Designing a minibinder for a Streptomyces achromogenes acyl carrier protein

How can a small protein grip a surface where greasy side chains lie among negative charges? Covering nonpolar groups is generally favorable, but taking a carboxylate out of water is costly unless it finds a polar partner. This site on an acyl carrier protein from Streptomyces achromogenes poses both problems at once.

Target sequence: MNYDDLAGLLVRMFDIDPVDLSPGTTLQQLDLDSLASVELAVACNEQFNTAVEETSFTPEHRLADIVTLLRPTGPSHQPNPRTGQGTKTDTDKQRQRRGR

Starting binder, 90 residues: SSKKEERALRRLAVIKRLISKLPEEIQEKFAEYIEAIENVSPEDAEELIESIRRKVDSLADEYEKKGKPSEGLRQFRNILGAKAFAKLAQ

Co-folded model of the target and the binder:
């Protein structure tokens, strides 16, 4: 997830002119209030598979700050590289289920 | 405009999420609003947001006057009560 991803989301969600977006622009400068900040956090978590606290964005945050908050910290990228849920354990009890 | 209506519906969905984070006894005081969110027409969405804002403000004031703990309710009021352009918490 990078700045361009965030900028695209803002344009789609809030019909913001892309020329008004920069890394130093605040949510308040885009005419977004506290509720819009929650809207954005929810959408970020859904579209970018992040886990930011939904009320942690404020109108005073700059877009660069938000990108930083959404980046994975340290060496871990995904909490689990998908193999955690990808083992398809549903197939081990197929007495009634069709095997996968 | 349909863009404003679409945004209002998205804001109501978020409001519903915020209500679900409140203590269950407080959530019950919003039961009619939850039902209204699920059934609202786009043209009425903005008015429903305002109605919920007034309810939150009234309920937070009541809890403060009674000395009841209400940190989540107070935060919810602040999220909803800001004027459109300024988040100047008191």
């Amino acid at each position: 997830m990078n700045y361009d991803d965030l900028a695209g989301l803002l344009v789609r969600m809030f019909d913001i002119d892309p020329v008004d977006l920069s890394p130093g622009t605040t949510l308040q400068q885009l005419d977004l209030d506290s509720l819009a900040s929650v809207e954005l956090a929810v959408a970020c978590n859904e579209q970018f598979n992040t886990a930011v606290e939904e009320t942690s964005f404020t109108p005073e945050h700059r877009l660069a700050d938000i990108v930083t908050l959404l980046r994975p910290t340290g060496p871990s990228h995904q909490p689990n590289p998908r193999t955690g849920q990808g083992t398809k354990t549903d197939t081990d009890k197929q007495r009634q289920r069709r095997g996968r | 405009s349909s863009k404003k209506e679409e945004r209002a519906l998205r804001r109501l969905a978020v409001i519903k999420r915020l209500i679900s984070k409140l203590p269950e006894e407080i959530q019950e005081k919003f039961a009619e609003y939850i039902e209204a969110i699920e059934n609202v027409s786009p043209e009425d969405a903005e008015e429903l947001i305002e109605s919920i804002r007034r309810k939150v403000d009234s309920l937070a004031d009541e809890y403060e006057k009674k000395g009841k703990p209400s940190e989540g309710l107070r935060q919810f009021r602040n999220i909803l009560g800001a004027k459109a352009f300024a988040k100047l918490a008191q």

All structures and outcomes here are model predictions, untested by experiment.

The target offers nonpolar M13, F14, L35, V38 and V42 on helices, along with acidic E39 on a helix and D15, D33 and E54 in loops. The starting binder meets them with helices 1 and 4. Each variant adds mutations to the incumbent, the best binder so far, and is judged against it. Mutations carry forward only when a variant becomes the incumbent.

1. In binder helix 1, K3 forms a salt bridge with target D15, while R11 pairs with target D33 and E39 and rests against L35. What do K3Q and R11Y do?

Result: The predicted effect is strongly negative. No reliable binding arrangement emerges, so the new contacts are unknown. Removing two positive partners for the target's acids is a plausible cause, though their shares cannot be separated.

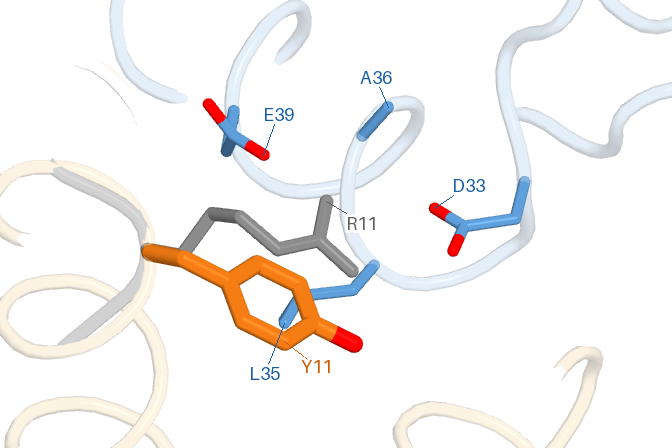
R11Y laid onto the earlier design's pose, with the old side chain gray, the new one orange and target D33, L35, A36 and E39 blue. The close-ups each come from a single predicted structure, whose polar contacts are dashed; the text follows the consensus of the predictions, so the two can differ.

2. Farther along helix 1, R17 lies against target V42 and pairs with E54, while K21 pairs with target E53 and E54. How do R17K and K21L fare?

Result: Together they are expected to hurt. K17 keeps the E54 salt bridge but leaves V42, and L21 only grazes E54. The cost probably comes from thinner contact here, including the loss of a charge that leucine cannot supply.

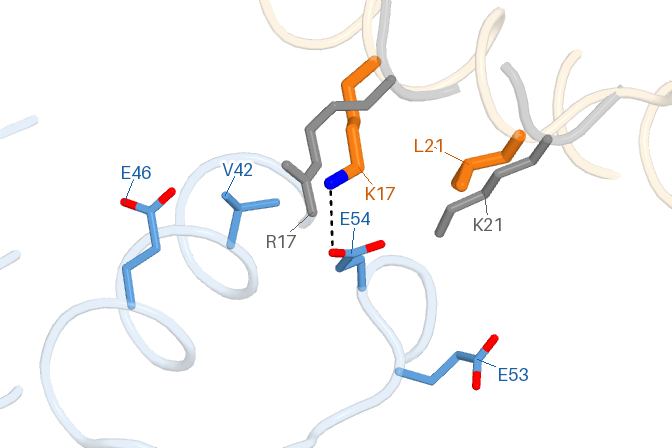
R17K and K21L beside target V42, E46, E53 and E54.

3. On helix 4, Q75 brushes target T55 and L80 sits against target L35. What follows from Q75A and L80M?

Result: The predicted effect is roughly neutral, and the incumbent stays. Neither new residue holds a lasting target contact, which suggests that the original contacts contribute little in this design.

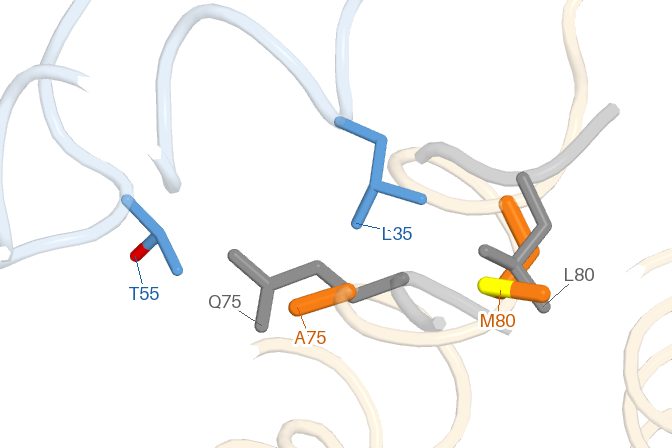
L80M and Q75A with target L35 and T55.

4. R17K now comes with A84P. R17 contacts target V42 and E54, while A84, in a binder loop, skims target D33. What is the effect?

Result: Little change is expected, and neither mutation is kept. K17 retains the E54 salt bridge, P84 still skims D33, and binder K3 loses its bridge to target D15. Lysine seems tolerable at 17, which points tentatively to K21L as the liability in variant 2.

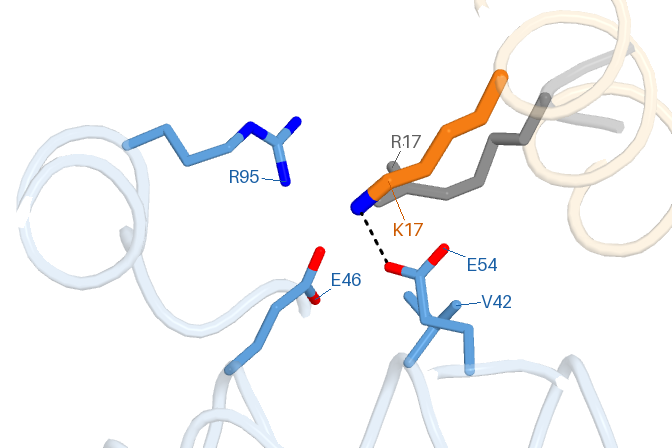
R17K with target V42, E46, E54 and R95.

5. L18 in helix 1 lightly touches target L35, V38 and T55, and F85 in helix 5 has no persistent target contact. What happens with L18D and F85E?

Result: This pair is expected to hurt badly. The binder can no longer be placed with confidence. Added carboxylates may be repelled by the acidic site, and aspartate at 18 could also weaken the helix beside a nonpolar patch.

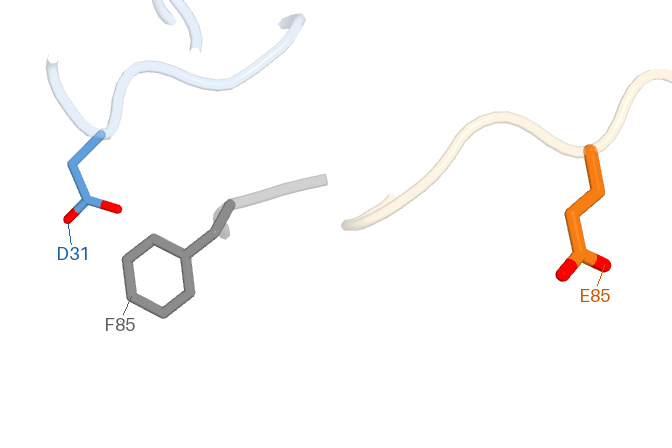
F85E overlaid on the earlier design's pose, near target D31.

6. I79 in helix 4 nestles against target S34, L35 and V38, while A86 in helix 5 just reaches target Q28. How do I79Q and A86V compare?

Result: Their predicted effect is negative. Q79 contacts target T55 and makes a backbone-to-backbone hydrogen bond with L35, while V86 has no stable partner. Binder N78 gains a backbone hydrogen bond to target S34. These polar gains may not repay the loss of isoleucine's nonpolar fit.

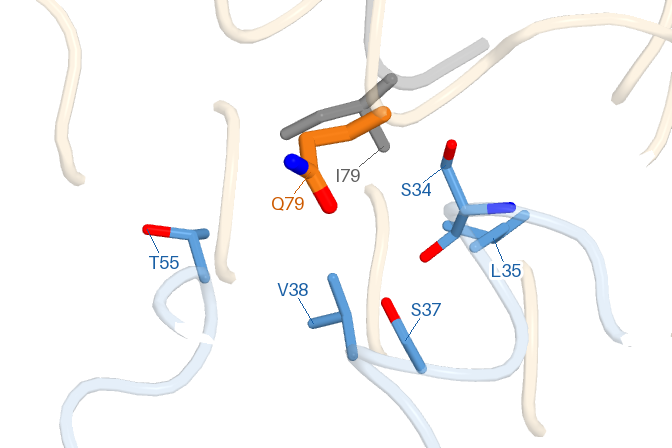
I79Q among target S34, L35, S37, V38 and T55.

7. In helix 1, R7 leans on target F14 and pairs with E39, and L18 grazes target L35, V38 and T55. What comes of the aromatic mutations R7Y and L18F?

Result: They are expected to hurt. Y7 hydrogen-bonds to target D15 in place of arginine's contacts, and F18 presses against V38 and T55. Leaving F14 may be costly, or the ring at 18 may fit poorly.

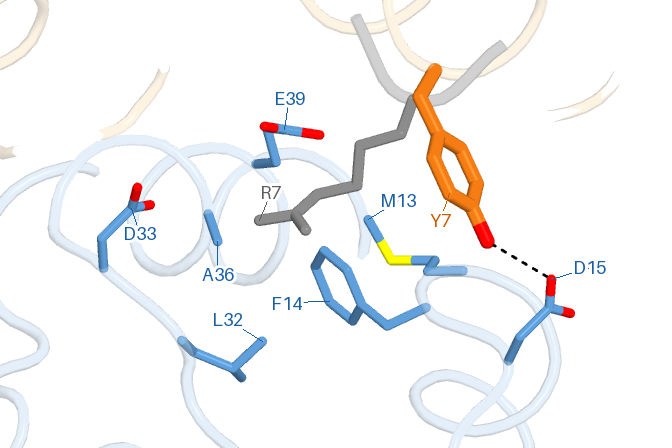
R7Y near target M13, F14, D15 and E39.

8. V14 in helix 1 sits against target L35, V38 and E39, whereas K87 in helix 5 has no regular target partner. What do V14T and K87E bring?

Result: The predicted effect is positive, and this variant becomes the incumbent. T14 keeps valine's neighbors, E87 makes no lasting contact, and binder R11 gains packing against target E39. Threonine's similar shape and added hydroxyl may suit this partly polar spot, but K87E could also contribute.

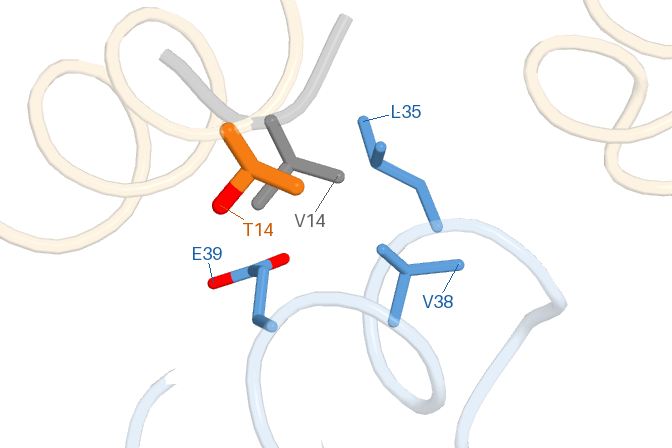
V14T against target L35, V38 and E39.

9. Binder T14 now touches target L35, V38 and E39, and K21 on the same helix pairs with target E54. How does the design respond to T14Y and K21N?

Result: A large negative effect is predicted. No dependable complex is modelled. Tyrosine probably overfills the space that holds valine or threonine, while asparagine cannot form a salt bridge.

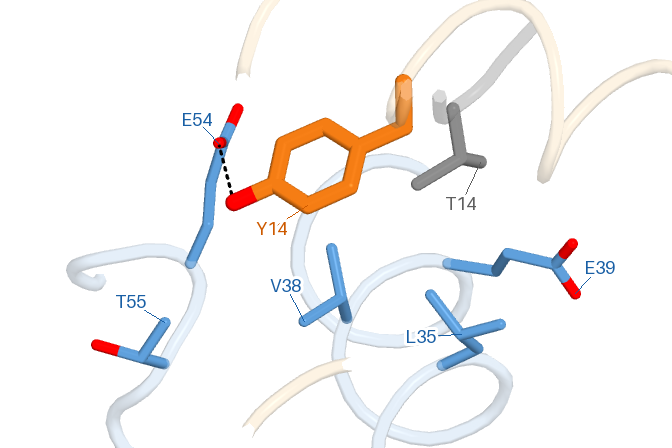
T14Y with target L35, V38, E39, E54 and T55.

10. V56 in helix 3 has no stable target contact. In the incumbent's model, F85 of helix 5 lies against target L27, L32, D33, S34, S37, T58 and P59, with a backbone hydrogen bond to S34. What about V56A and F85N?

Result: The pair is expected to help, and both mutations carry forward. The binder repositions, and neither new residue consistently touches the target. The contacts do not explain this gain.

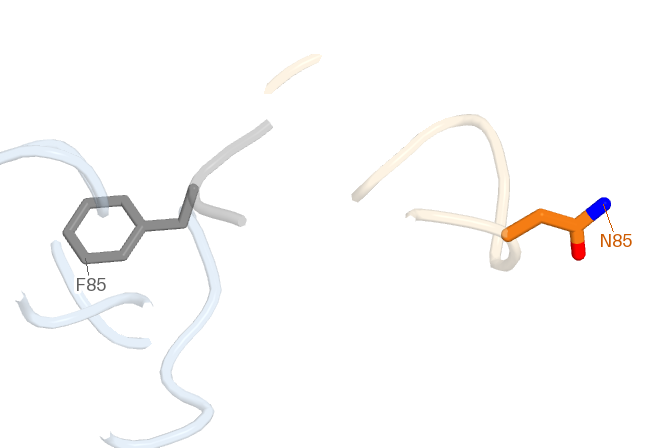
F85N with the old binder laid onto the new pose and no target residue close enough to draw.

11. On helix 4, E71 has no settled target contact, while I79 meets target S34, L35, V38 and T55 and shares a backbone hydrogen bond with L35. What do E71R and I79F change?

Result: The predicted effect is sharply negative. The binder shifts, and F79 loses packing against L35 while keeping the hydrogen bond and its other neighbors. R71 finds no steady partner. The ring may be too bulky for isoleucine's place.

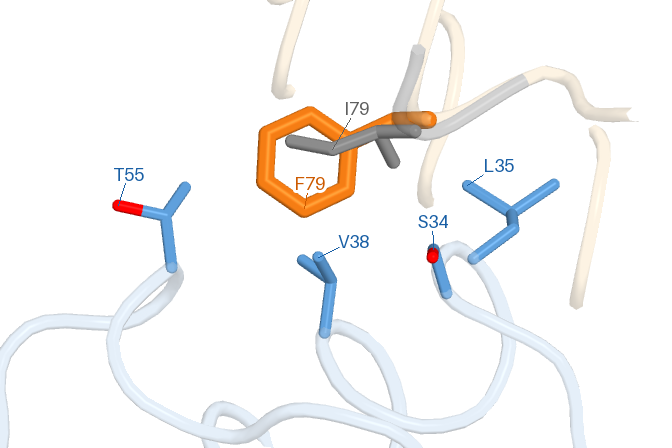
I79F beside target S34, L35, V38 and T55.

12. R17 in helix 1 lies along target V42 and E54, forming a salt bridge with the latter, and Q75 in helix 4 skims target T55. How do R17H and Q75F perform?

Result: This combination is expected to hurt. The binder moves, with F75 against T55 and H17 touching and hydrogen-bonding to E54. Shorter and mostly uncharged, histidine is probably a poorer partner for that acid.

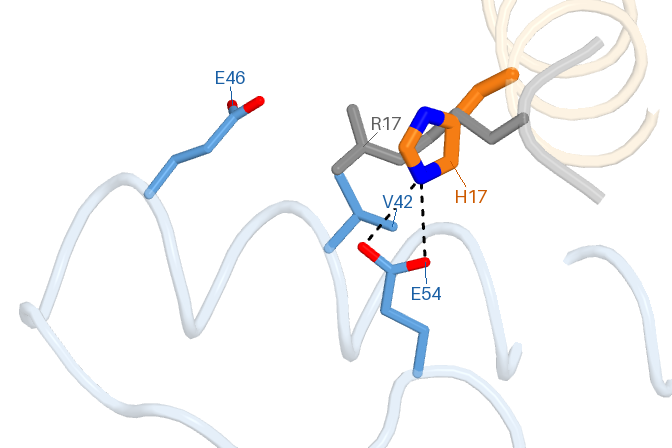
R17H near target V42, E46 and E54.

13. In helix 1, R10 rests on target M13 and E39, and T14 on target L35, V38 and E39. What is the effect of R10H with T14W?

Result: It is predicted to be strongly negative. The binder's placement becomes uncertain. As in variant 9, a large ring at 14 may crowd the interface, although losing arginine beside E39 could matter too.

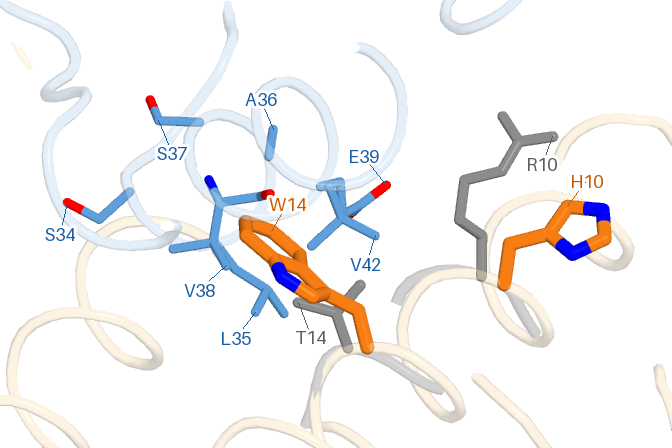
T14W and R10H overlaid on the earlier design's pose, near target L35, V38, E39 and V42.

14. T14 in helix 1 contacts target L35, V38 and E39. I79 in helix 4 contacts target S34, L35, V38 and T55 and hydrogen-bonds to L35 through the backbone. Where do T14V and I79Y lead?

Result: They are expected to hurt greatly. V14 keeps the same neighbors, but Y79 loses both interactions with L35. The shifted binder gains salt bridges from R17 to target E46 and from K21 to target E53. Since valine is accommodated in the starting design, the ring at 79 is the likelier cause.

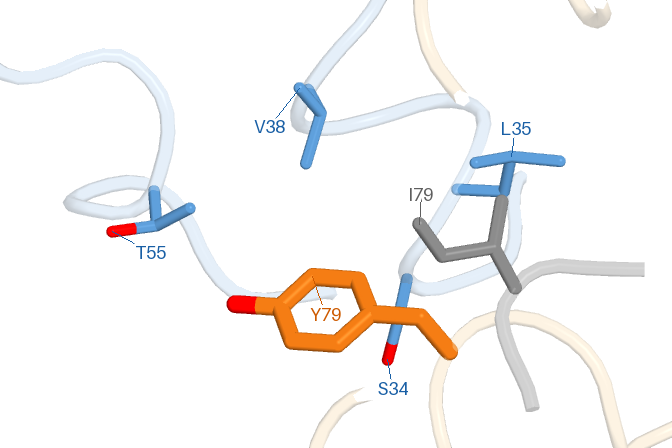
I79Y with target S34, L35, V38 and T55.

15. R7 in helix 1 now lies against target F14 without a salt bridge, and K29 in helix 2 has no lasting target contact. What do R7L and K29R do?

Result: A positive effect is predicted, making this the incumbent. The binder resettles with L7 on F14, and its K3 gains a hydrogen bond to the backbone of target R12. R29 has no steady partner. Leucine plausibly suits the aromatic neighbor better, though K29R may play a part.

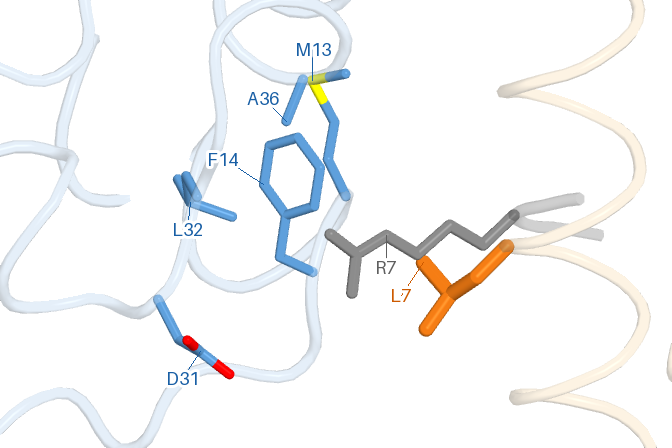
R7L near target M13, F14, D31, L32 and A36.

16. L7 in helix 1 touches target F14, and K83 in a binder loop rests against target D33 and P59. How do L7E and K83E fare?

Result: The pair is expected to hurt severely. Neither glutamate maintains a target contact, and binder K3 loses its bond to target R12. Negative charge probably suits neither the F14 ring nor the acidic D33.

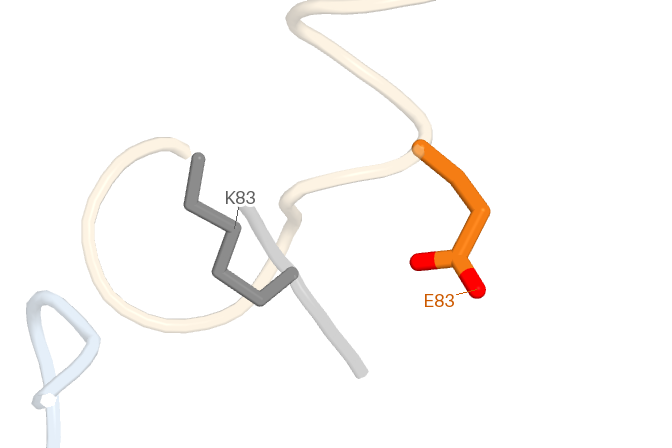
K83E with the old binder placed on the new pose and no target residue within drawing range.

17. In helix 1, L7 contacts target F14, while R17 touches target V42 and pairs with E54. What follows from L7R and R17H?

Result: The predicted effect is negative. R7 touches F14 and hydrogen-bonds to its backbone, but binder K3 loses its bond to target R12. H17 leaves V42 and trades the E54 salt bridge for a hydrogen bond. Variants 12 and 15 suggest that either mutation could contribute.

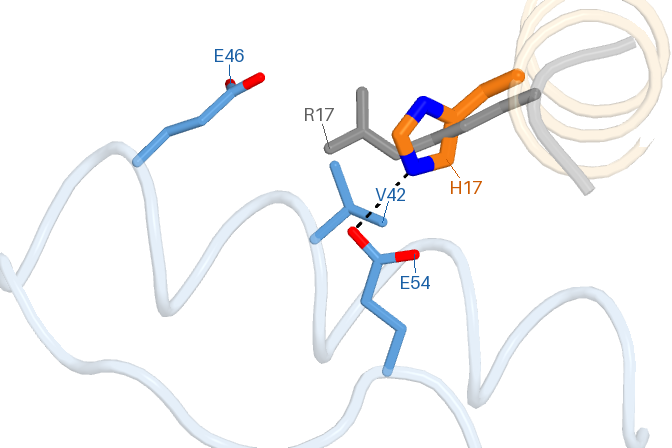
R17H alongside target V42, E46 and E54.

The best design is variant 15, carrying R7L, V14T, K29R, V56A, F85N and K87E. Relative to the start, their combined predicted effect is strongly positive, and the interface is modelled with confidence.

Final sequence: SSKKEELALRRLATIKRLISKLPEEIQERFAEYIEAIENVSPEDAEELIESIRRKADSLADEYEKKGKPSEGLRQFRNILGAKANAELAQ

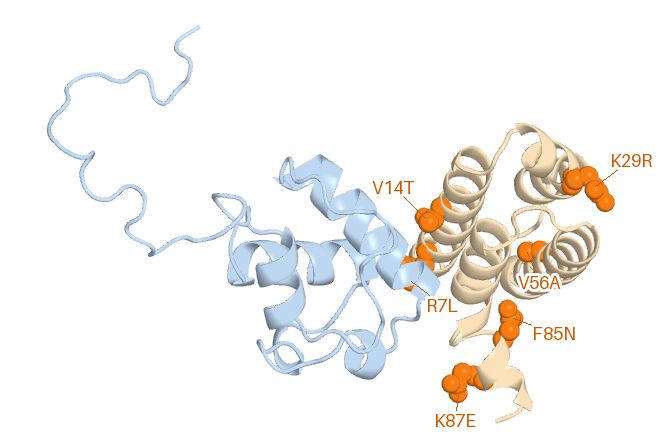
The whole final complex, with the target pale blue, the binder pale orange and side chains that differ from the start as orange spheres.

What does this target want from a binder? The predictions favor a compact center covering target L35 and V38: a small residue such as threonine at binder position 14 and isoleucine at 79, supported by binder I15, L18 and L80. They also favor leucine at 7 against target F14.

Around that center, they favor long, positive side chains. Binder R10 pairs with target E39, R11 with target D33, and R17 and K21 with target E54, while binder K3 and K83 lie against target D15 and D33, respectively.

Because mutations come in pairs, individual preferences remain inferences. With that limit, the predictions argue against aromatic rings at binder positions 14 and 79, glutamine at 79, histidine at 17, acids at 7, 18 or 83, and removing the positive charges that face the target's carboxylates.